# Fitting a helical minibinder to a MoaD/ThiS family protein

The site on this MoaD/ThiS family protein from Caulobacterales posed a mixed chemical problem: hydrophobic side chains on its strands needed covering, while the charged and polar groups around them needed partners or water. The starting minibinder faced it with helices 1 and 3. All structures and binding effects here are model predictions, not experimental findings.

Target sequence: MDERRRGRELAADLRPSAGNLLRRGGAPRMISVFVPSQLTAYTGGVTRVQAQGGTVGAVLDDLDRAYPGLKFRVIDEQDRVRRHMRLFVGQEETRDVRRSIAPGEELLIFGALSGG

Starting binder: PDEAERIFDEVRRRNGDILRHGRFDPSNGREFLAYSKRALADLLDRLDPESRQNVIEFLRVMYERHQ

This is the structural model for those sequences.
């Protein structure tokens, strides 16, 4: 009936009994993350994953918990985006791991060369 | 490697220009996409196959999110 509104976010978790306080960063506010082909070996071949976090850095930390090693393919030990990586929050490129990511925004990860 | 990064930057710049014009232009998305692909073809031909795939992936993903 109402199948045209399949939210890419998991908004269906707003049930009253599921309103249990601090469940995993406020329930359905996961951040969608695009993982480029050169890094999908870390995610088992999946190019779109979900992660928690309010900033680019926090999201990358959460991704690394789920997919060990993925974070350091994207940023170095000084939290600088590697030269061959491009990060976007929505349509805006950023190299700052402190950039905020609001619920409903996406983090997009791309590489132009070998994923460095 | 620097060549691939410069081409990526040019592709990103041209794609952003195309998306802005696409929002203003009443043309359908098919003509917009065809123009974008043709304008970038020469740039992509300069890349090794792996880099080319990465840049094409970027274009595809950004185009999908423009919709």
């Amino acid at each position: 009936m109402d199948e045209r509104r399949r939210g890419r976010e998991l908004a269906a978790d707003l049930r009253p009994s599921a309103g249990n306080l601090l469940r995993r960063g406020g329930a359905p506010r996961m951040i969608s993350v695009f993982v480029p082909s050169q890094l999908t070996a870390y995610t088992g071949g999946v190019t779109r994953v979900q992660a928690q976090g309010g900033t680019v850095g926090a999201v990358l930390d959460d991704l690394d918990r789920a997919y060990p090693g993925l974070k350091f393919r994207v940023i170095d030990e000084q939290d600088r985006v590697r030269r061959h990586m491009r990060l976007f929050v929505g349509q805006e490129e950023t190299r700052d791991v402190r950039r905020s990511i609001a619920p409903g925004e996406e983090l997009l990860i791309f590489g132009a060369l070998s994923g460095g | 490697p620097d060549e691939a990064e410069r081409i990526f930057d040019e592709v990103r710049r041209r794609n952003g220009d195309i998306l802005r014009h696409g929002r203003f232009d009443p043309s359908n998305g098919r003509e917009f996409l065809a123009y974008s692909k043709r304008a970038l073809a020469d740039l992509l031909d300069r890349l090794d196959p792996e880099s080319r795939q990465n840049v094409i992936e970027f274009l595809r993903v950004m185009y999908e999110r423009h919709q």

Each variant carried one edit to the template, the best design up to that point.

## 1. Position 51

The first edit was S to A at position 51, a helix 3 serine that grazed the target's A112 and L113. It was predicted to impair binding severely. No reliable pose emerged, and such slight contacts did not explain why.

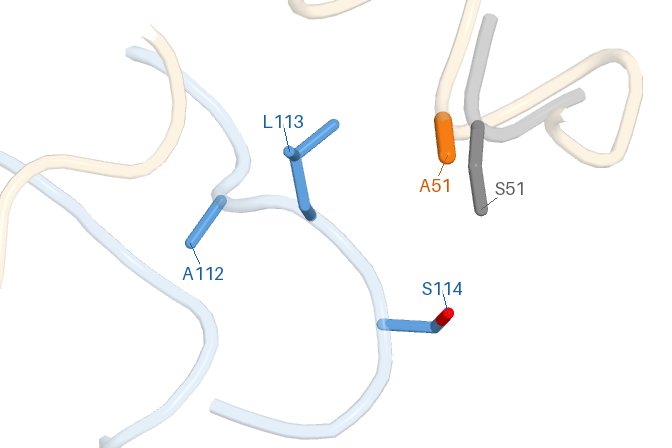
S to A at position 51 near target A112, L113 and S114, with the old side chain gray, the new orange and the target blue. In every panel, a dashed line is a polar contact in that particular model; a bond that most other predictions lack is treated as absent in the text.

## 2. Position 1

The terminal proline, which brushed the target's L113, was replaced in P to A at position 1. Predicted binding was impaired. The variant could not be placed confidently, leaving the cause unclear.

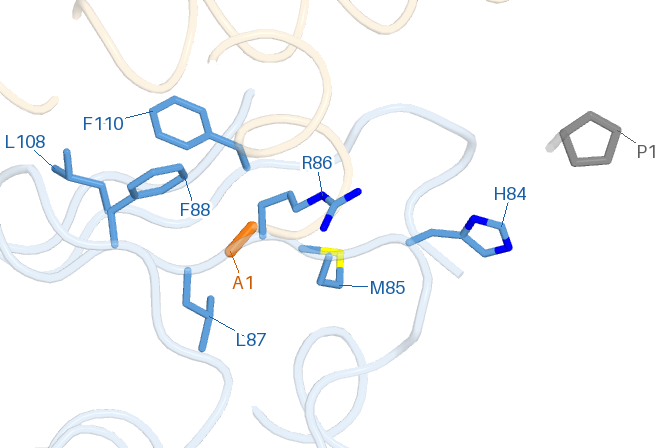
P to A at position 1, overlaid on the template's pose, with target R86, F88 and F110.

## 3. Position 4

A to L at position 4 enlarged a helix 1 residue resting against the target's L113. This was predicted to impair binding. No dependable pose was found; perhaps leucine lacked room.

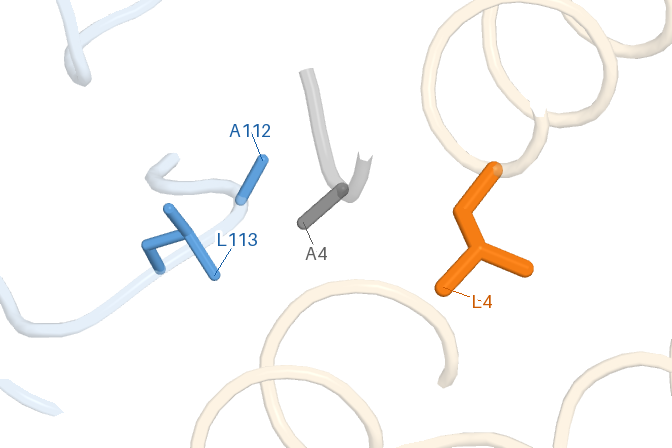
A to L at position 4, overlaid on the template's pose, with target A112 and L113.

## 4. Position 65

R to S at position 65 removed a helix 3 arginine that formed a salt bridge with the target's E106 and lay against its L108, but also sat near its positive R48. Predicted binding improved greatly, and this variant became the template.

Serine hydrogen-bonded to E106, and the binder's M62 gained a backbone hydrogen bond to the target's Q91, although binder E57 left target P36. Relieving charge repulsion while keeping a partner for E106 probably outweighed the lost salt bridge.

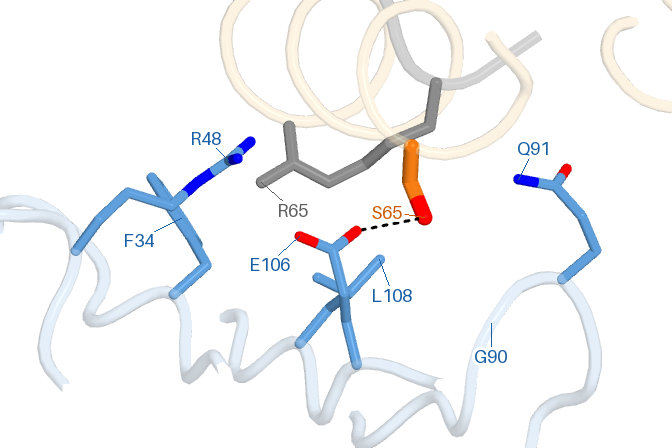
R to S at position 65 with target R48, E106 and L108.

## 5. Position 4

A to I at position 4 put a β-branched side chain where alanine met the target's L113. The model predicted a large impairment and gave no trustworthy pose. As with leucine, crowding was a plausible cause.

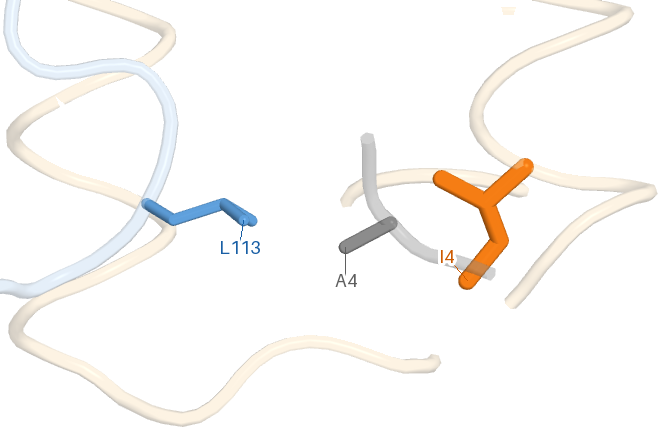
A to I at position 4, overlaid on the template's pose, with target L113.

## 6. Position 62

M to R at position 62 changed the helix 3 methionine lying across the target's F88, Q91 and F110. Binding was predicted to suffer badly. No convincing pose remained, likely because burying a charge against aromatic rings costs too much hydration.

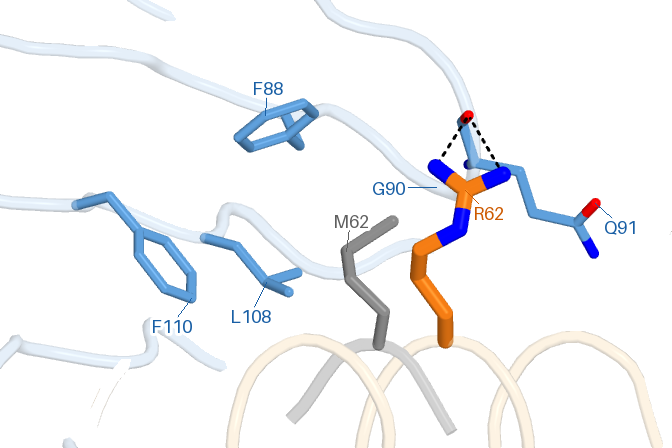
M to R at position 62 with target F88, Q91 and F110.

## 7. Position 58

F to Y at position 58 added a hydroxyl to the helix 3 ring nestled against the target's F88 and F110. It was predicted to impair binding markedly. Tyrosine kept both neighbours, but binder E57 lost its hydrogen bond to the side chain of target S37. The hydroxyl may have suited this nonpolar spot poorly and nudged the helix.

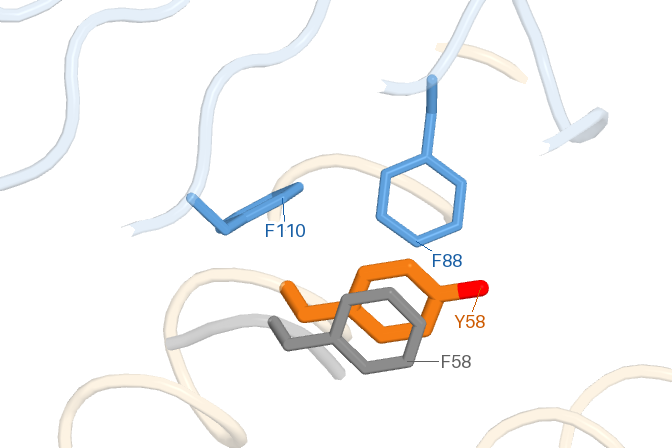
F to Y at position 58 with target F88 and F110.

## 8. Position 40

L to F at position 40 lay in helix 2, where leucine had no consistent contact with the target. The edit was predicted to improve binding and was carried forward. Phenylalanine also stayed off the target, while binder E5 now leaned on target L113. Altered packing within the binder may have been responsible.

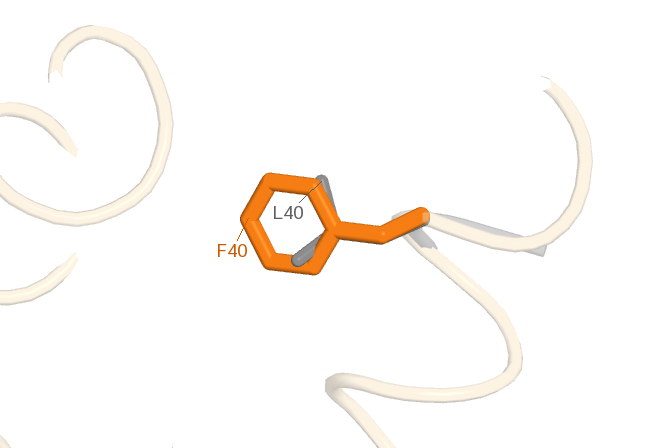
L to F at position 40, with no target residue close enough to draw.

## 9. Position 8

In helix 1, F to Q at position 8 replaced a ring pressed against the target's R86 and A112. A large impairment of binding was predicted. Glutamine left R86 for the target's A112 and L113, hydrogen-bonding to the latter's backbone. Binder A4 and S51 settled against L113, but E5 left it, and binder N54 lost its hydrogen bond to the backbone of target G111. The new polar contact apparently could not replace the ring's fit.

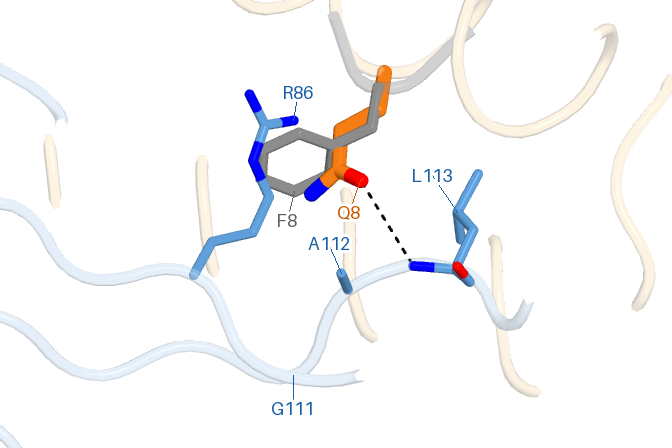
F to Q at position 8 with target R86, A112 and L113.

## 10. Position 4

A to L at position 4 was tried on the current template, where alanine only skimmed the target's L113. Predicted binding was heavily impaired. Leucine did pack against L113, but binder E5 lost that contact, while binder N54 and H66 lost their links to target G111 and Q91, respectively. The added bulk seemed to disturb the wider interface.

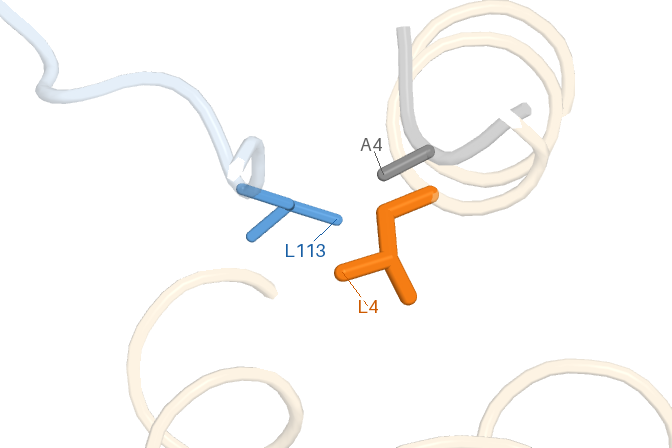
A to L at position 4 with target L113.

## 11. Position 12

R to H at position 12 altered a helix 1 arginine that touched the target's F88 and paired with its E93, close to its like-charged R86. Predicted binding was essentially unchanged, and the template stood. Histidine kept only F88; losing attraction and repulsion together may have balanced out.

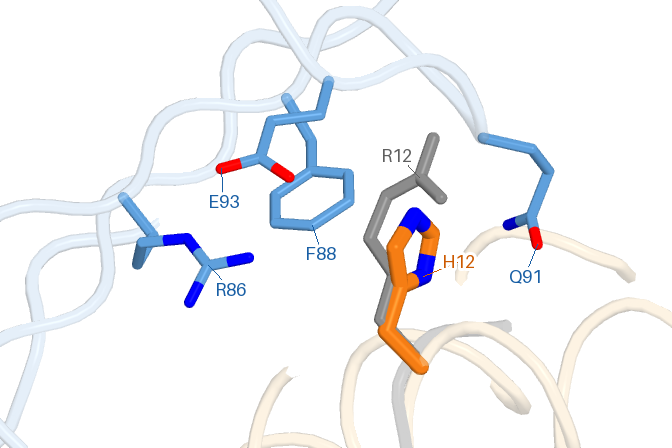
R to H at position 12 with target R86, F88 and E93.

## 12. Position 8

F to Y at position 8 gave a hydroxyl to the ring lying on the target's R86 and A112. This was predicted to impair binding sharply. Tyrosine kept R86 but traded A112 for the target's F88 and L113. Binder N54 replaced E5 against L113 and lost its hydrogen bonds to target Q38 and G111. Taken with glutamine, this suggested a need for phenylalanine's particular shape and nonpolar edge.

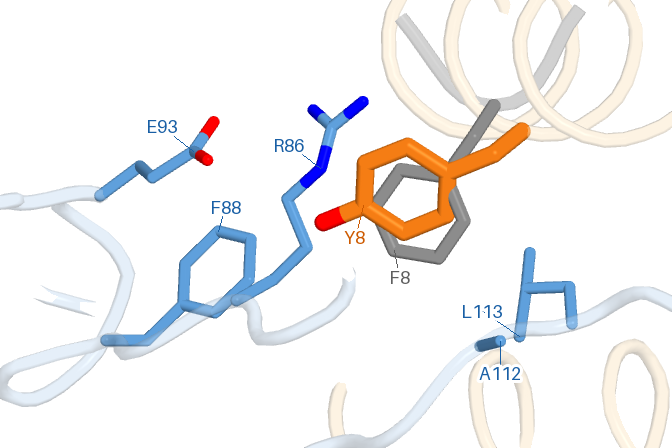
F to Y at position 8 with target R86, F88, A112 and L113.

## 13. Position 2

D to T at position 2 neutralized a loop aspartate that had initially paired with the target's R83 but had no persistent contact in this template. With binding predicted to improve, the variant became the template. Threonine only grazed R83, too little to explain the gain.

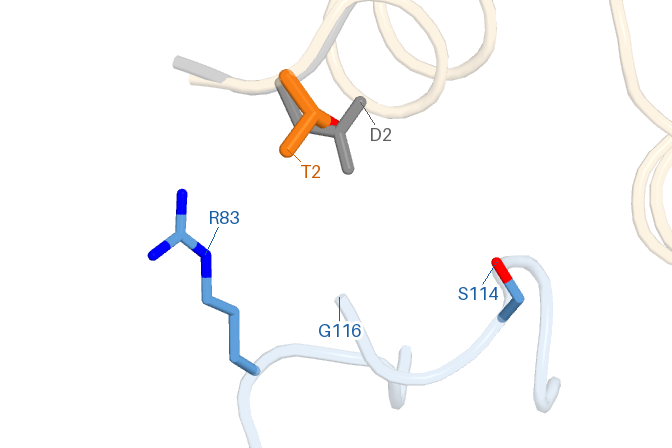
D to T at position 2 with target R83, S114 and G116.

## 14. Position 19

L to F at position 19 enlarged a helix 1 residue just within reach of the target's Q91. The prediction was a substantial impairment of binding. Phenylalanine packed against Q91, so the contacts offered no clear cause, though a large ring may have suited this polar rim poorly.

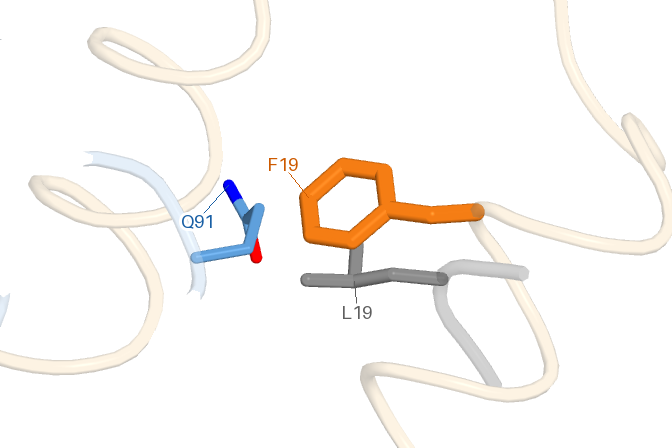
L to F at position 19 with target Q91.

## 15. Position 12

R to A at position 12 cut back the arginine beside the target's R86, F88 and E93. It was predicted to leave binding about the same and was not retained. Alanine made no lasting contact, suggesting, like histidine, that arginine contributed little overall.

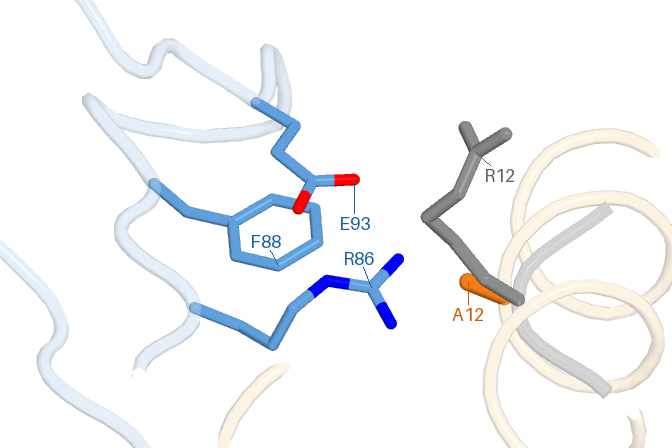
R to A at position 12 with target R86, F88 and E93.

## 16. Position 64

On helix 3, E to W at position 64 replaced the salt-bridge partner of the target's R48. Binding was predicted to be impaired. Tryptophan lay against R48, but that contact probably could not make up for the opposite charge.

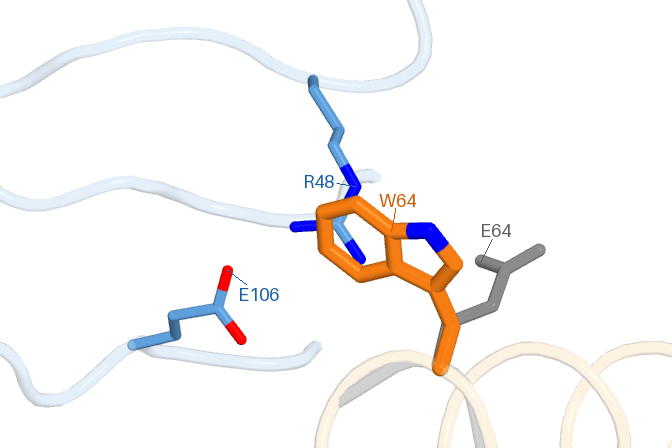
E to W at position 64 with target R48 and E106.

## 17. Position 51

S to L at position 51 removed a serine that now hydrogen-bonded to the backbone of the target's S114. No appreciable change in binding was predicted, so the template stayed. Leucine rested on the target's L113 instead, perhaps supplying compensation that alanine could not, although alanine was tested on a different template.

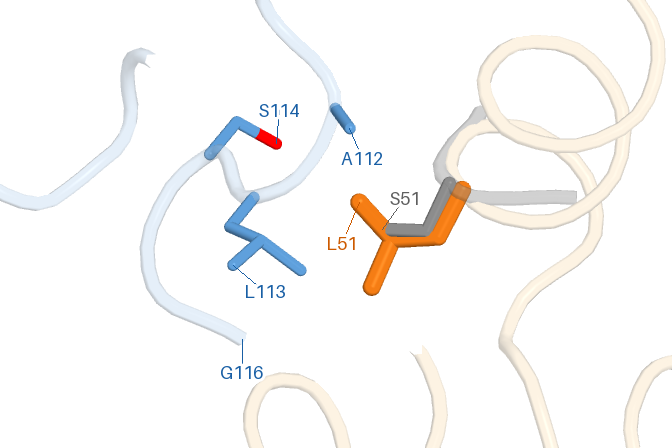
S to L at position 51 with target L113 and S114.

## 18. Position 54

N to Y at position 54 replaced a helix 3 asparagine that sat against the target's G111 and hydrogen-bonded to its backbone and to target Q38. It was predicted to impair binding greatly.

Tyrosine kept the G111 bond and spread across target F110 to L113, but lost Q38. Binder T2, L19 and M62 gained packing, while binder E5, F8 and E57 lost links to target R83, A112 and the S37 backbone, respectively. The ring likely shifted the binder, enlarging contact at the expense of fit.

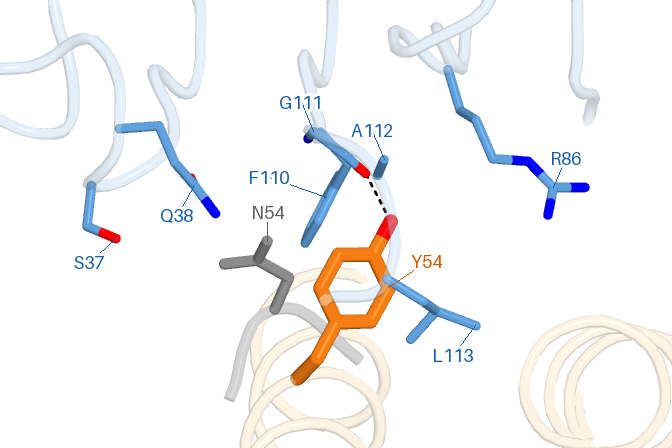
N to Y at position 54 with target Q38 and F110 to L113.

## What the target wants

The best design combined R to S at position 65, L to F at position 40 and D to T at position 2. Its modelled interface was confident, and its predicted binding was greatly improved over the start.

Final binder: PTEAERIFDEVRRRNGDILRHGRFDPSNGREFLAYSKRAFADLLDRLDPESRQNVIEFLRVMYESHQ

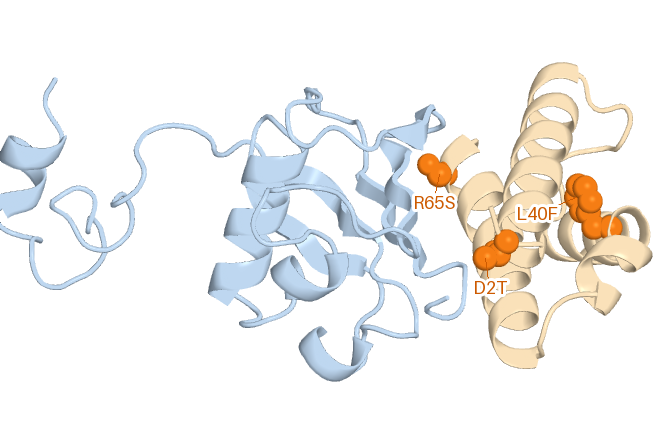
The final complex, with the target pale blue, the binder pale orange and the changed side chains as orange spheres.

The predictions favored a nonpolar centre, with binder F58 and M62 on the target's F88 and F110, and binder F8 on its R86 and A112. Binder V61, never edited, covered target F34, L108 and F110.

Around that centre, they favored matched polar partners: binder N54 for target Q38 and G111, binder E64 for target R48, and a small, neutral serine at binder position 65 for target E106. Binder E5, D9 and E57 paired with target R83, R86 and S37, respectively, but went untested. Away from the main contacts, F40 and T2 were preferred. Position 12 was permissive, and position 51 accepted serine or leucine.

The predictions argued against extra bulk at binder positions 4, 19 and 54, polar or charged groups at 8, 58 and 62, alanine at 1 or 51, and arginine at 65 beside the target's R48.